# Mutating a minibinder against a PRC-barrel domain-containing protein

The target is a PRC-barrel domain-containing protein.

Target sequence: MPKKNDKSKESASIMAELYELSVPGQLIGKEVIDASARKIGVVRNVKLTFPPAKINVIIKGLDVEFQLPMDSISTVGGVVQLKEAIKQAEELEIRDIVRLREEIAREISSYLS

Starting binder sequence: GDEVPALPVESDFDPARGRLTIRILGPDGPVEFRIPIDDDEPVAVRVVVPRLTLAYLRSLRRAIDEAWEAYRAQ

The predicted pose of the binder on its target:
């Protein structure tokens, strides 16, 4: 079978958005804390592109979304802790986290029906 | 102790449709990706899974890359 290396190596063939059934789940809908201990958003989804397989986490803030490599995450527990501070991010209040989580839950529900 | 086991993966190439299907058997069932070979346009898909962890994502990344490399080596 001939190789199809030129075109497929230079562009993504597929982009997948991955979500969880429950919000907050193991990752989706969790609060994100940067290295400066600021609440900067909520995990909205995970974006997978390939080839090659690249995985980015999409973090939803108030008026902005951040796309960060999965390897930017230090730990996942009750919150997602990032390895670095995200200087362009605004610190969020708890009510913002609750609202964003509700928005994400509604979005995912719309995909299930 | 924190090594994530490789996820079982199946792949199938359908030359009539120009489609490579990668099926990854996760802890909560299979996840399927249908890749249009020979198409320049990226395909955007949404996948909703029961549980999505960093460990699963690392295994998924590895499994997809391995299936893709196996397809390309044919």
């Amino acid at each position: 079978m001939p190789k199809k290396n030129d075109k497929s190596k230079e562009s993504a063939s597929i982009m997948a958005e991955l979500y969880e059934l429950s919000v907050p789940g193991q990752l989706i809908g969790k609060e994100v804390i940067d290295a400066s201990a600021r609440k900067i958003g909520v995990v909205r989804n995970v974006k997978l592109t390939f080839p090659p397989a690249k995985i980015n986490v999409i973090i939803k803030g108030l008026d902005v979304e951040f796309q960060l490599p999965m390897d930017s995450i230090s730990t996942v527990g009750g919150v997602v802790q990032l390895k670095e501070a995200i200087k362009q991010a605004e610190e969020l209040e708890i009510r913002d986290i609750v609202r964003l989580r509700e928005e994400i839950a509604r979005e995912i529900s719309s995909y299930l029906s | 102790g924190d090594e994530v086991p490789a996820l079982p993966v199946e792949s199938d190439f359908d030359p009539a449709r120009g489609r490579l299907t990668i099926r990854i058997l996760g802890p909560d069932g299979p996840v399927e990706f249908r890749i249009p070979i020979d198409d320049d346009e990226p395909v955007a898909v949404r996948v909703v899974v029961p549980r999505l962890t960093l460990a699963y994502l690392r295994s998924l990344r590895r499994a997809i890359d391995e299936a893709w490399e196996a397809y390309r080596a044919q």

All structures and effects on binding described here are computed by a model, not measured.

## Step 1: p.Val49Met and p.Leu54Tyr

Binder Val49 pairs its backbone with target Tyr19 and Leu21, while Leu54, in the binder's helix, rests on target Met70, Ile73 and Val76. The double mutant ranks about level with the parent sequence and is set aside. Met49 keeps the backbone pairing, which needs no particular side chain. Tyr54 adds a hydrogen bond to the target Met70 backbone without evident benefit.

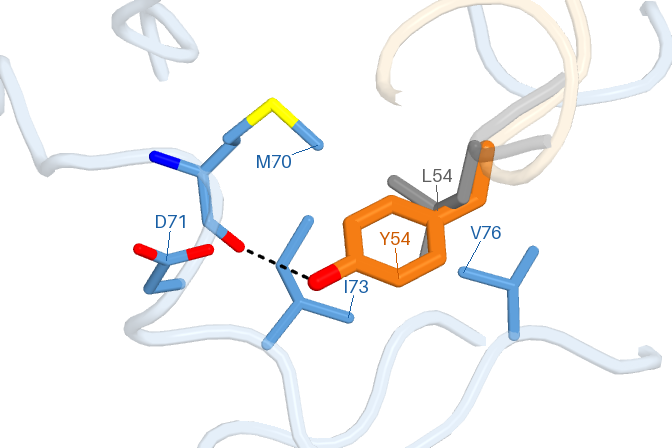
Mutation p.Leu54Tyr, with the old side chain gray, the new one orange, and target Met70, Asp71, Ile73 and Val76 blue. Here and below, any dashes link polar atoms that lie close in one sampled model; the text follows the consensus of the predictions, so the two can differ.

## Step 2: p.Val45Met and p.Ile64Thr

Val45, in the binder's fourth strand, forms backbone hydrogen bonds with target Met15 and Glu17 and touches Ala16. In the helix, Ile64 meets target Leu48, Phe50 and Ala53. Predicted binding is essentially unchanged, so neither mutation is kept. Met45 preserves valine's contacts, and the pair is tolerated although the smaller Thr64 loses target Leu48.

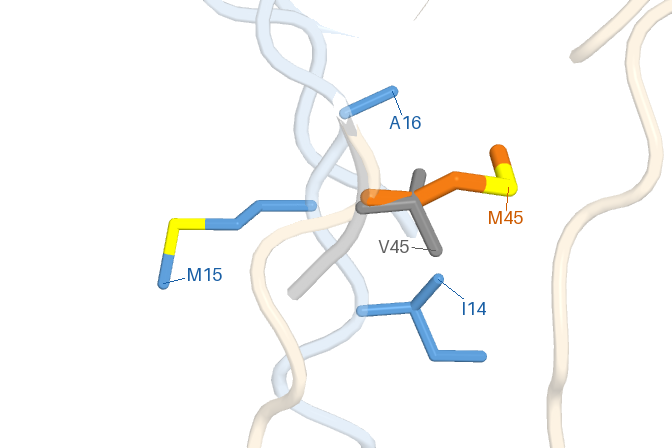
Mutation p.Val45Met beside target Ile14, Met15 and Ala16.

## Step 3: p.Val45Ile and p.Ile64Leu

The same binder residues change: Val45 over target Ala16, and Ile64 against target Leu48, Phe50 and Ala53. This variant is predicted to bind more tightly and becomes the parent sequence. Ile45 reaches target Ile14, Leu64 keeps isoleucine's partners, and binder Ile22 now meets target Phe50. A closer hydrophobic fit is plausible, though neither mutation can be credited alone.

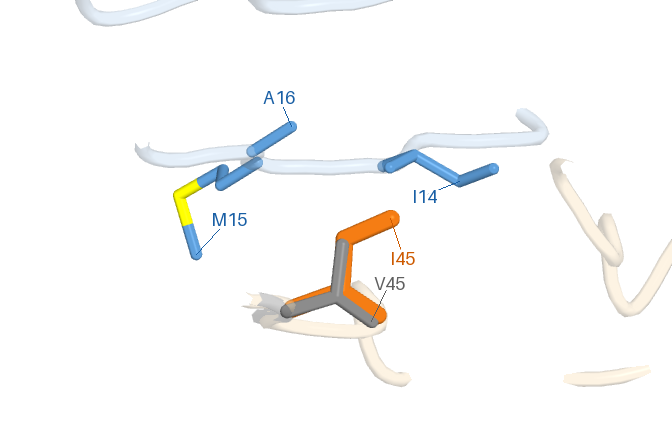
Mutation p.Val45Ile beside target Ile14, Met15 and Ala16.

## Step 4: p.Arg58Leu

Arg58, in the binder's helix, only grazes target Met70. Leucine brings a predicted gain and is carried forward. It settles against Met70, whose nonpolar side chain probably suits it better than a charged neighbor. Elsewhere, binder loop residues Ile37 and Asp38 come into contact with target Glu10, despite bringing like charges together.

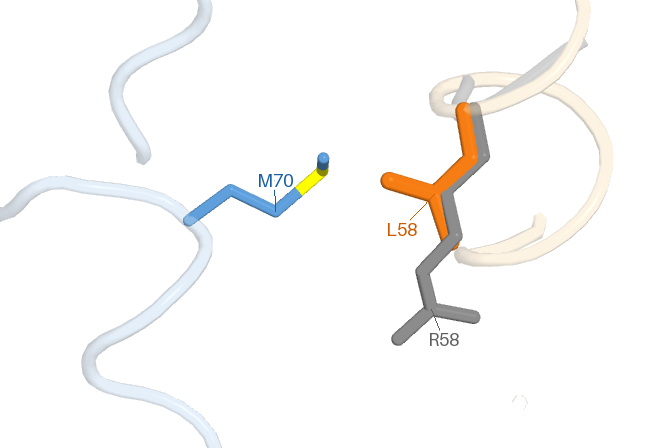
Mutation p.Arg58Leu with target Met70.

## Step 5: p.Ala44Glu and p.Arg61Trp

Binder Ala44 brushes target Met15, and Arg61 extends from the helix over target Ala53 and Ile55. The pair ranks far lower and is discarded. Glu44 remains peripheral, while Trp61 keeps arginine's packing and adds a hydrogen bond to the target Ala53 backbone. The loop contacts with target Glu10 disappear, but the contacts do not clearly explain so large a drop.

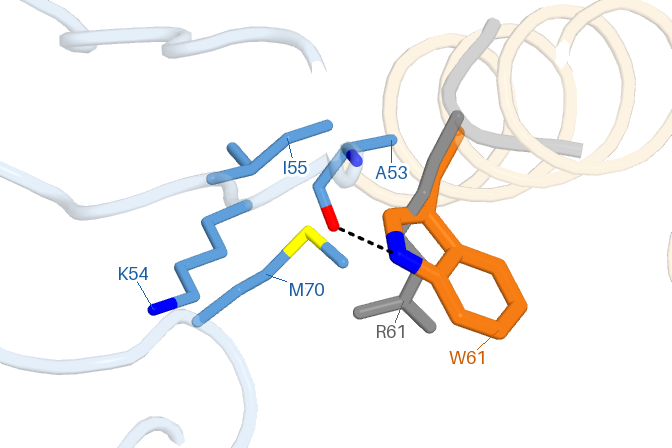
Mutation p.Arg61Trp with target Ala53, Lys54, Ile55 and Met70.

## Step 6: p.Ile22Val

Ile22, in the binder's second strand, touches target Phe50. Shortening it is expected to reduce affinity, so isoleucine stays. Val22 has no stable target contact, and the loop again loses target Glu10. Isoleucine's extra carbon seems necessary to reach the aromatic ring.

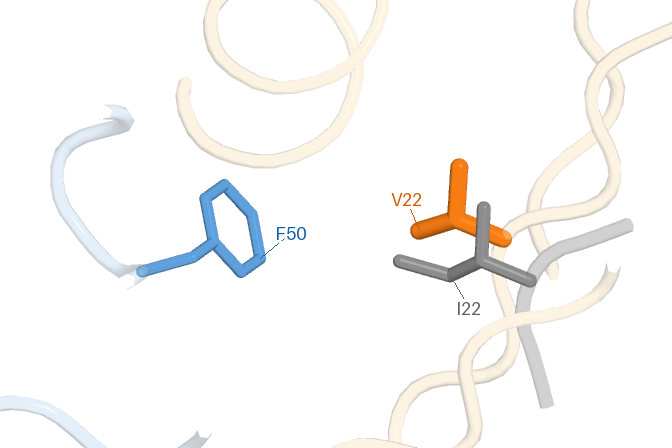
Mutation p.Ile22Val with target Phe50.

## Step 7: p.Val48Leu

From the binder's fourth strand, Val48 contacts target Tyr19, Glu20, Leu21 and Leu112. Leucine makes no appreciable difference to the ranking and is not adopted. It trades target Tyr19 and Glu20 for Tyr111, perhaps an even exchange. The loop contacts with target Glu10 vanish here too, suggesting that they matter little.

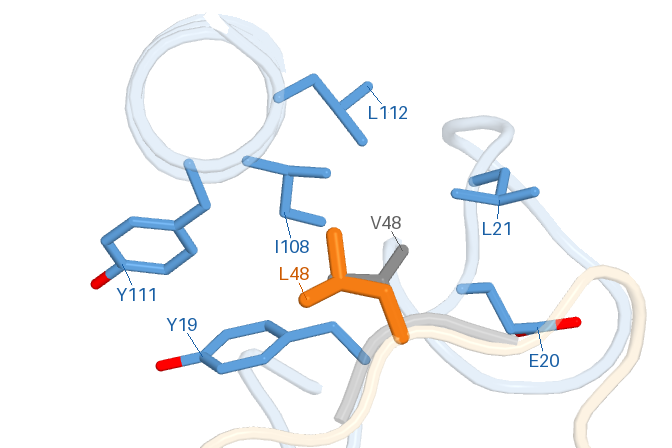
Mutation p.Val48Leu among target Tyr19, Glu20, Leu21, Ile108, Tyr111 and Leu112.

## Step 8: p.Leu52Asp and p.Leu64Thr

Leu52, in the loop before the binder's helix, nestles among target Leu18, Glu20, Ile28 and Val46, its backbone hydrogen-bonded to Glu20. Binder Leu64 covers target Leu48, Phe50 and Ala53. These mutations are predicted to destabilize the complex greatly and are rejected. The binder shifts, Asp52 finds no lasting partner, and Thr64 loses target Leu48. Since threonine is tolerated in step 2, the likelier cause is placing aspartate in a largely hydrophobic pocket beside a glutamate.

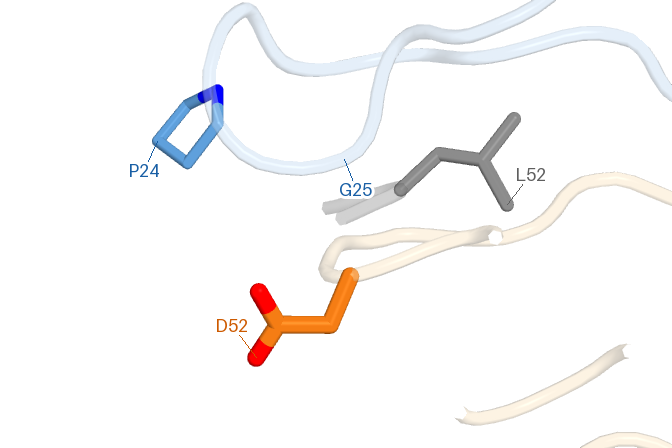
Mutation p.Leu52Asp near target Pro24 and Gly25, with the old binder overlaid on the new pose.

## Step 9: p.Ile45Met and p.Leu58Phe

Binder Ile45 lies on target Ala16, and binder Leu58 on target Met70. The result is a near tie, leaving the parent sequence in place. Met45 maintains the strand pairing, Phe58 additionally reaches target Asp71, and binder Arg61 forms a salt bridge with that aspartate. Added contacts need not yield a predicted gain.

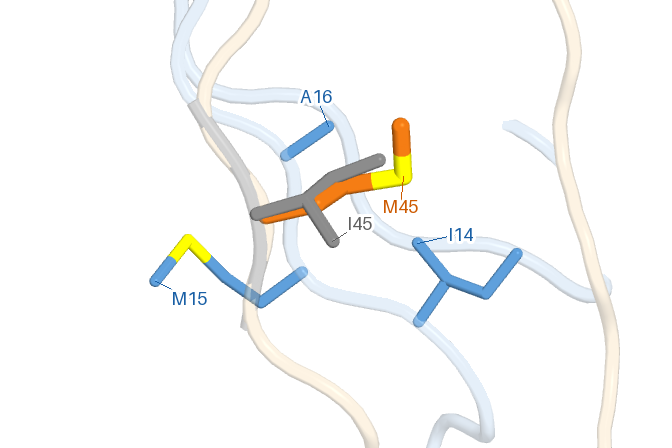
Mutation p.Ile45Met beside target Ile14, Met15 and Ala16.

## Step 10: p.Phe33Val and p.Arg72Gln

Phe33, in the binder's third strand, has only glancing contact with target Ala16, as does binder Arg72 with target Lys7 and Ser8. A large predicted loss rules the pair out. Val33 touches target Ile14, and Gln72 has no consistent partner. These modest changes do not explain the result; one possibility is that phenylalanine supports the binder's own core.

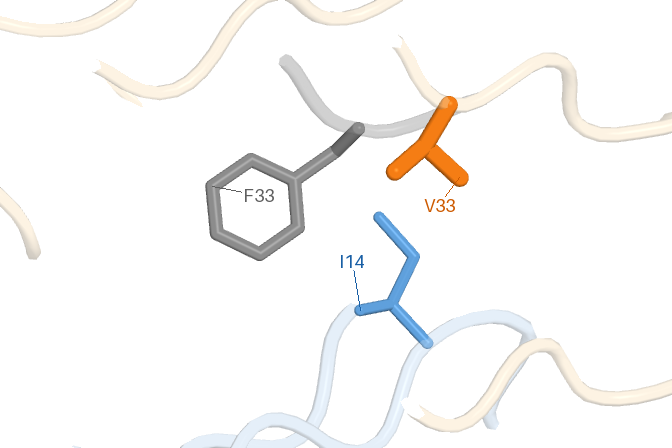
Mutation p.Phe33Val near target Ile14, with the old binder overlaid on the new pose.

## Step 11: p.Pro50Phe

Binder Pro50 follows the fourth strand and leans on target Leu21. The mutant is predicted to bind much more weakly, so proline remains. Despite its size, phenylalanine scarcely reaches that leucine. Proline's compact ring probably fits better and may also shape the loop leading to binder Leu52.

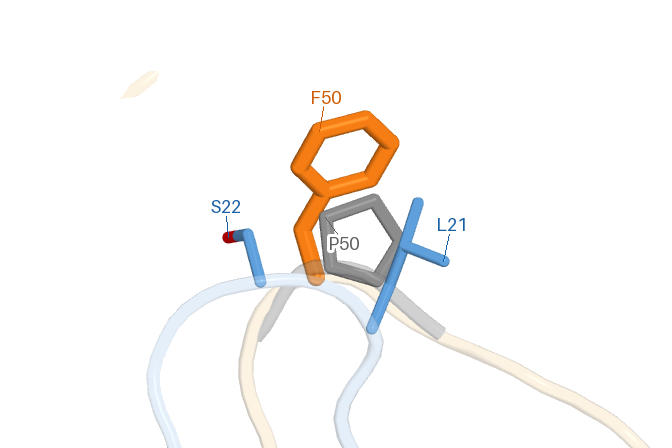
Mutation p.Pro50Phe with target Leu21 and Ser22.

## Step 12: p.Arg46Gln and p.Leu64Glu

Binder Arg46 forms a salt bridge with target Glu17 and lies against Tyr19 and Tyr111. Binder Leu64 sits on target Leu48, Phe50 and Ala53. This combination ranks far lower and is dropped. The model cannot place the binder reliably, so its contacts are unknown. Either losing the salt bridge or burying a charge could be responsible.

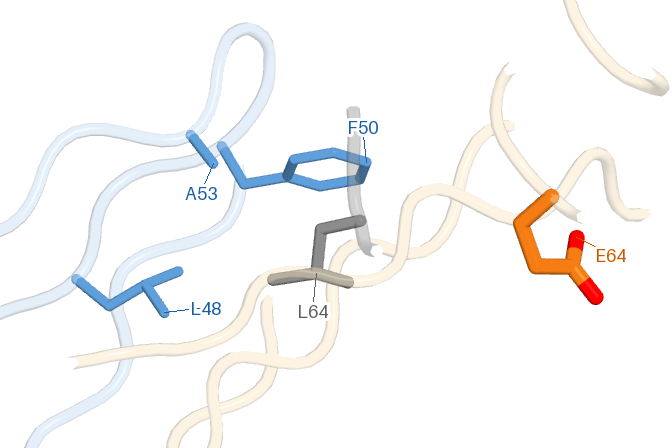
Mutation p.Leu64Glu, overlaid on the parent's pose, with target Leu48, Phe50 and Ala53.

## Step 13: p.Arg46Gln

Now binder Arg46, the partner of target Glu17, Tyr19 and Tyr111, changes alone. Expected affinity holds about steady, and the parent sequence is retained. Gln46 hydrogen-bonds to the glutamate and still touches both tyrosines, so the salt bridge appears dispensable. This implicates Glu64 in step 12, probably because its charge faces a hydrophobic patch.

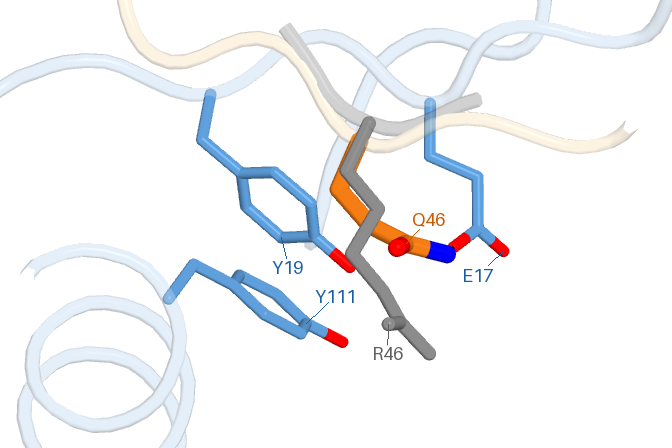
Mutation p.Arg46Gln with target Glu17, Tyr19 and Tyr111.

## Step 14: p.Leu52Tyr and p.Leu64Glu

Binder Leu52 occupies the pocket of target Leu18, Glu20, Ile28 and Val46, while Leu64 faces target Leu48, Phe50 and Ala53. Replacing both is expected to reduce affinity sharply, and neither mutation is kept. No trustworthy arrangement of the complex emerges. Glu64 is already suspect, so tyrosine's own effect cannot be judged.

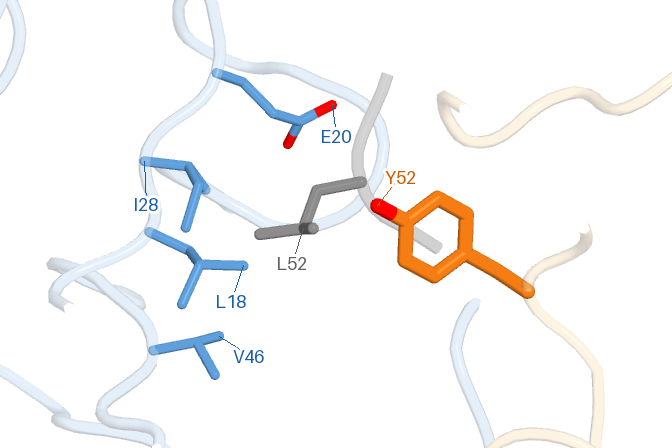
Mutation p.Leu52Tyr, overlaid on the parent's pose, with target Leu18, Glu20, Ile28 and Val46.

## Step 15: p.Ile45Met and p.Leu64Val

Binder Ile45 touches target Ala16, and binder Leu64 spans target Leu48, Phe50 and Ala53. The variant ranks lower and is set aside. Met45 keeps its predecessor's contacts, but binder Val64 and Leu60 both lose target Leu48. Because Met45 appears in neutral pairs earlier, valine is the likelier cause. Lost contact is an incomplete explanation, however, since Thr64 also misses Leu48 in step 2.

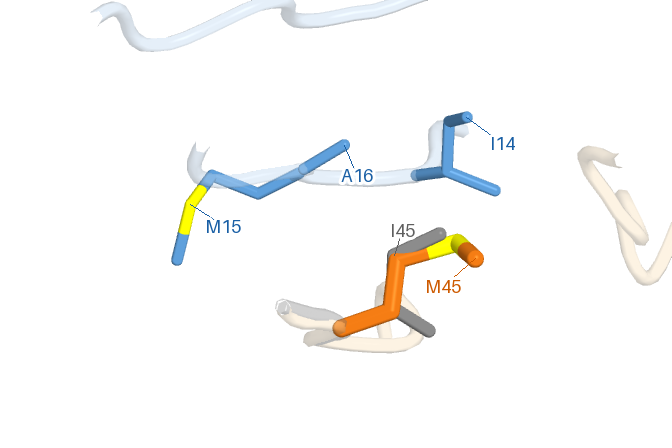
Mutation p.Ile45Met with target Ile14, Met15 and Ala16.

## Step 16: p.Pro5Ala and p.Leu57Ile

Pro5, in a binder loop, has no regular target contact, whereas Leu57 in the helix meets target Val46, Ile55 and Met70. Together the mutations are predicted to stabilize the complex, and both enter the parent sequence. Ala5 remains uninvolved and Ile57 keeps the same partners, so the contacts leave the gain unexplained. Isoleucine's branching may fit better, but its effect is not isolated.

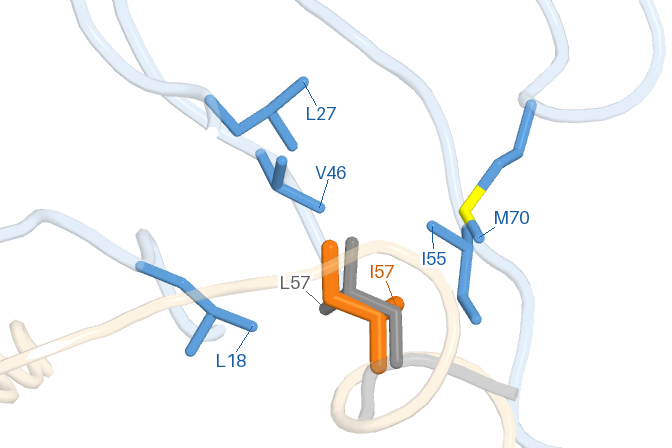
Mutation p.Leu57Ile among target Leu18, Leu27, Val46, Ile55 and Met70.

## Step 17: p.Arg51Gly

Binder loop residue Arg51 lies along target Gln26. Glycine produces a predicted loss and is not retained. It only skims target Glu20 and Gln26. Removing the side chain probably sacrifices packing and may make the loop too flexible.

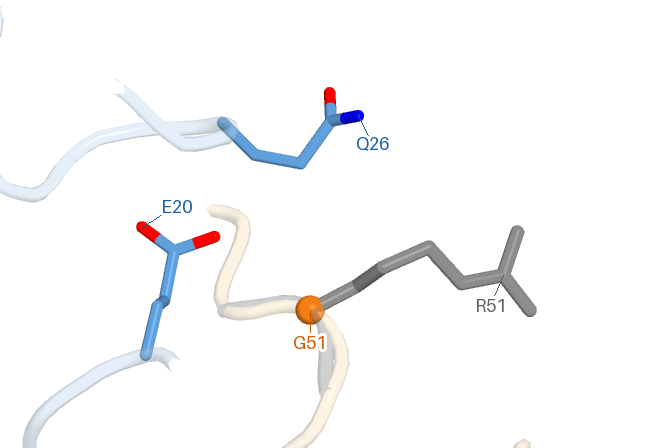
Mutation p.Arg51Gly with target Glu20 and Gln26.

## Step 18: p.Leu52Phe

Binder Leu52, enclosed by target Leu18, Glu20, Ile28 and Val46, now changes alone. Predicted binding is far weaker, so leucine stays. Phe52 keeps those contacts and the backbone hydrogen bond, even adding target Tyr19 and Leu27. The ring may be too bulky or rigid for the pocket, touching more residues while fitting less well.

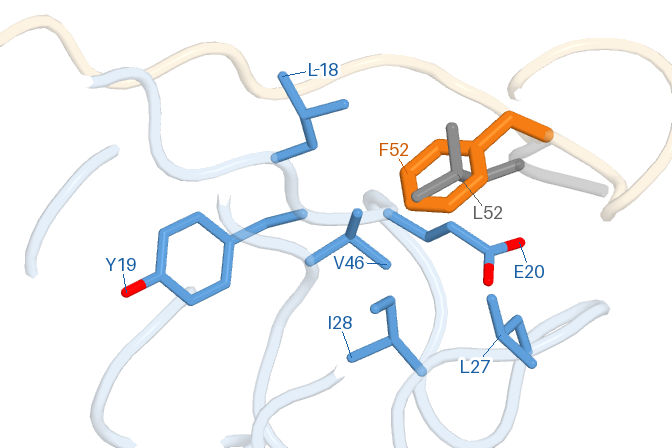
Mutation p.Leu52Phe among target Leu18, Tyr19, Glu20, Leu27, Ile28 and Val46.

## The final design

The best design comes from step 16 and ranks far higher than the start, with a confidently predicted interface. It carries p.Pro5Ala, p.Val45Ile, p.Leu57Ile, p.Arg58Leu and p.Ile64Leu.

Final binder sequence: GDEVAALPVESDFDPARGRLTIRILGPDGPVEFRIPIDDDEPVAIRVVVPRLTLAYILSLRRALDEAWEAYRAQ

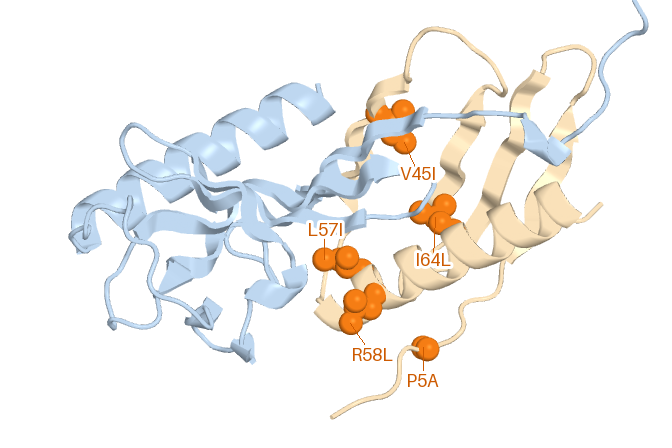
The final complex, with the target pale blue, the binder pale orange, and side chains that differ from the start as orange spheres.

## What this target wants from a binder

The predictions favor a strand, binder residues 43 to 49, whose backbone pairs with target Ser13 through Leu21. Several of its side chains are forgiving: positions 45, 48 and 49 accept other nonpolar residues, and position 46 takes arginine or glutamine.

The following binder loop is stricter. The models prefer Pro50 against target Leu21, arginine over glycine at 51, and Leu52 in the pocket lined by target Leu18, Ile28 and Val46.

Along the binder's helix, they favor hydrophobic residues at 54, 57 and 58 around target Met70, and leucine at 64 against target Leu48 and Phe50. Binder Ile22 supplies the reach to cover Phe50 as well.

The predictions argue against acidic residues at binder positions 52 and 64, phenylalanine at 50 or 52, and valine at 22 and probably 64. The pairs p.Ala44Glu with p.Arg61Trp and p.Phe33Val with p.Arg72Gln are also best avoided, although the responsible mutation in each remains unknown.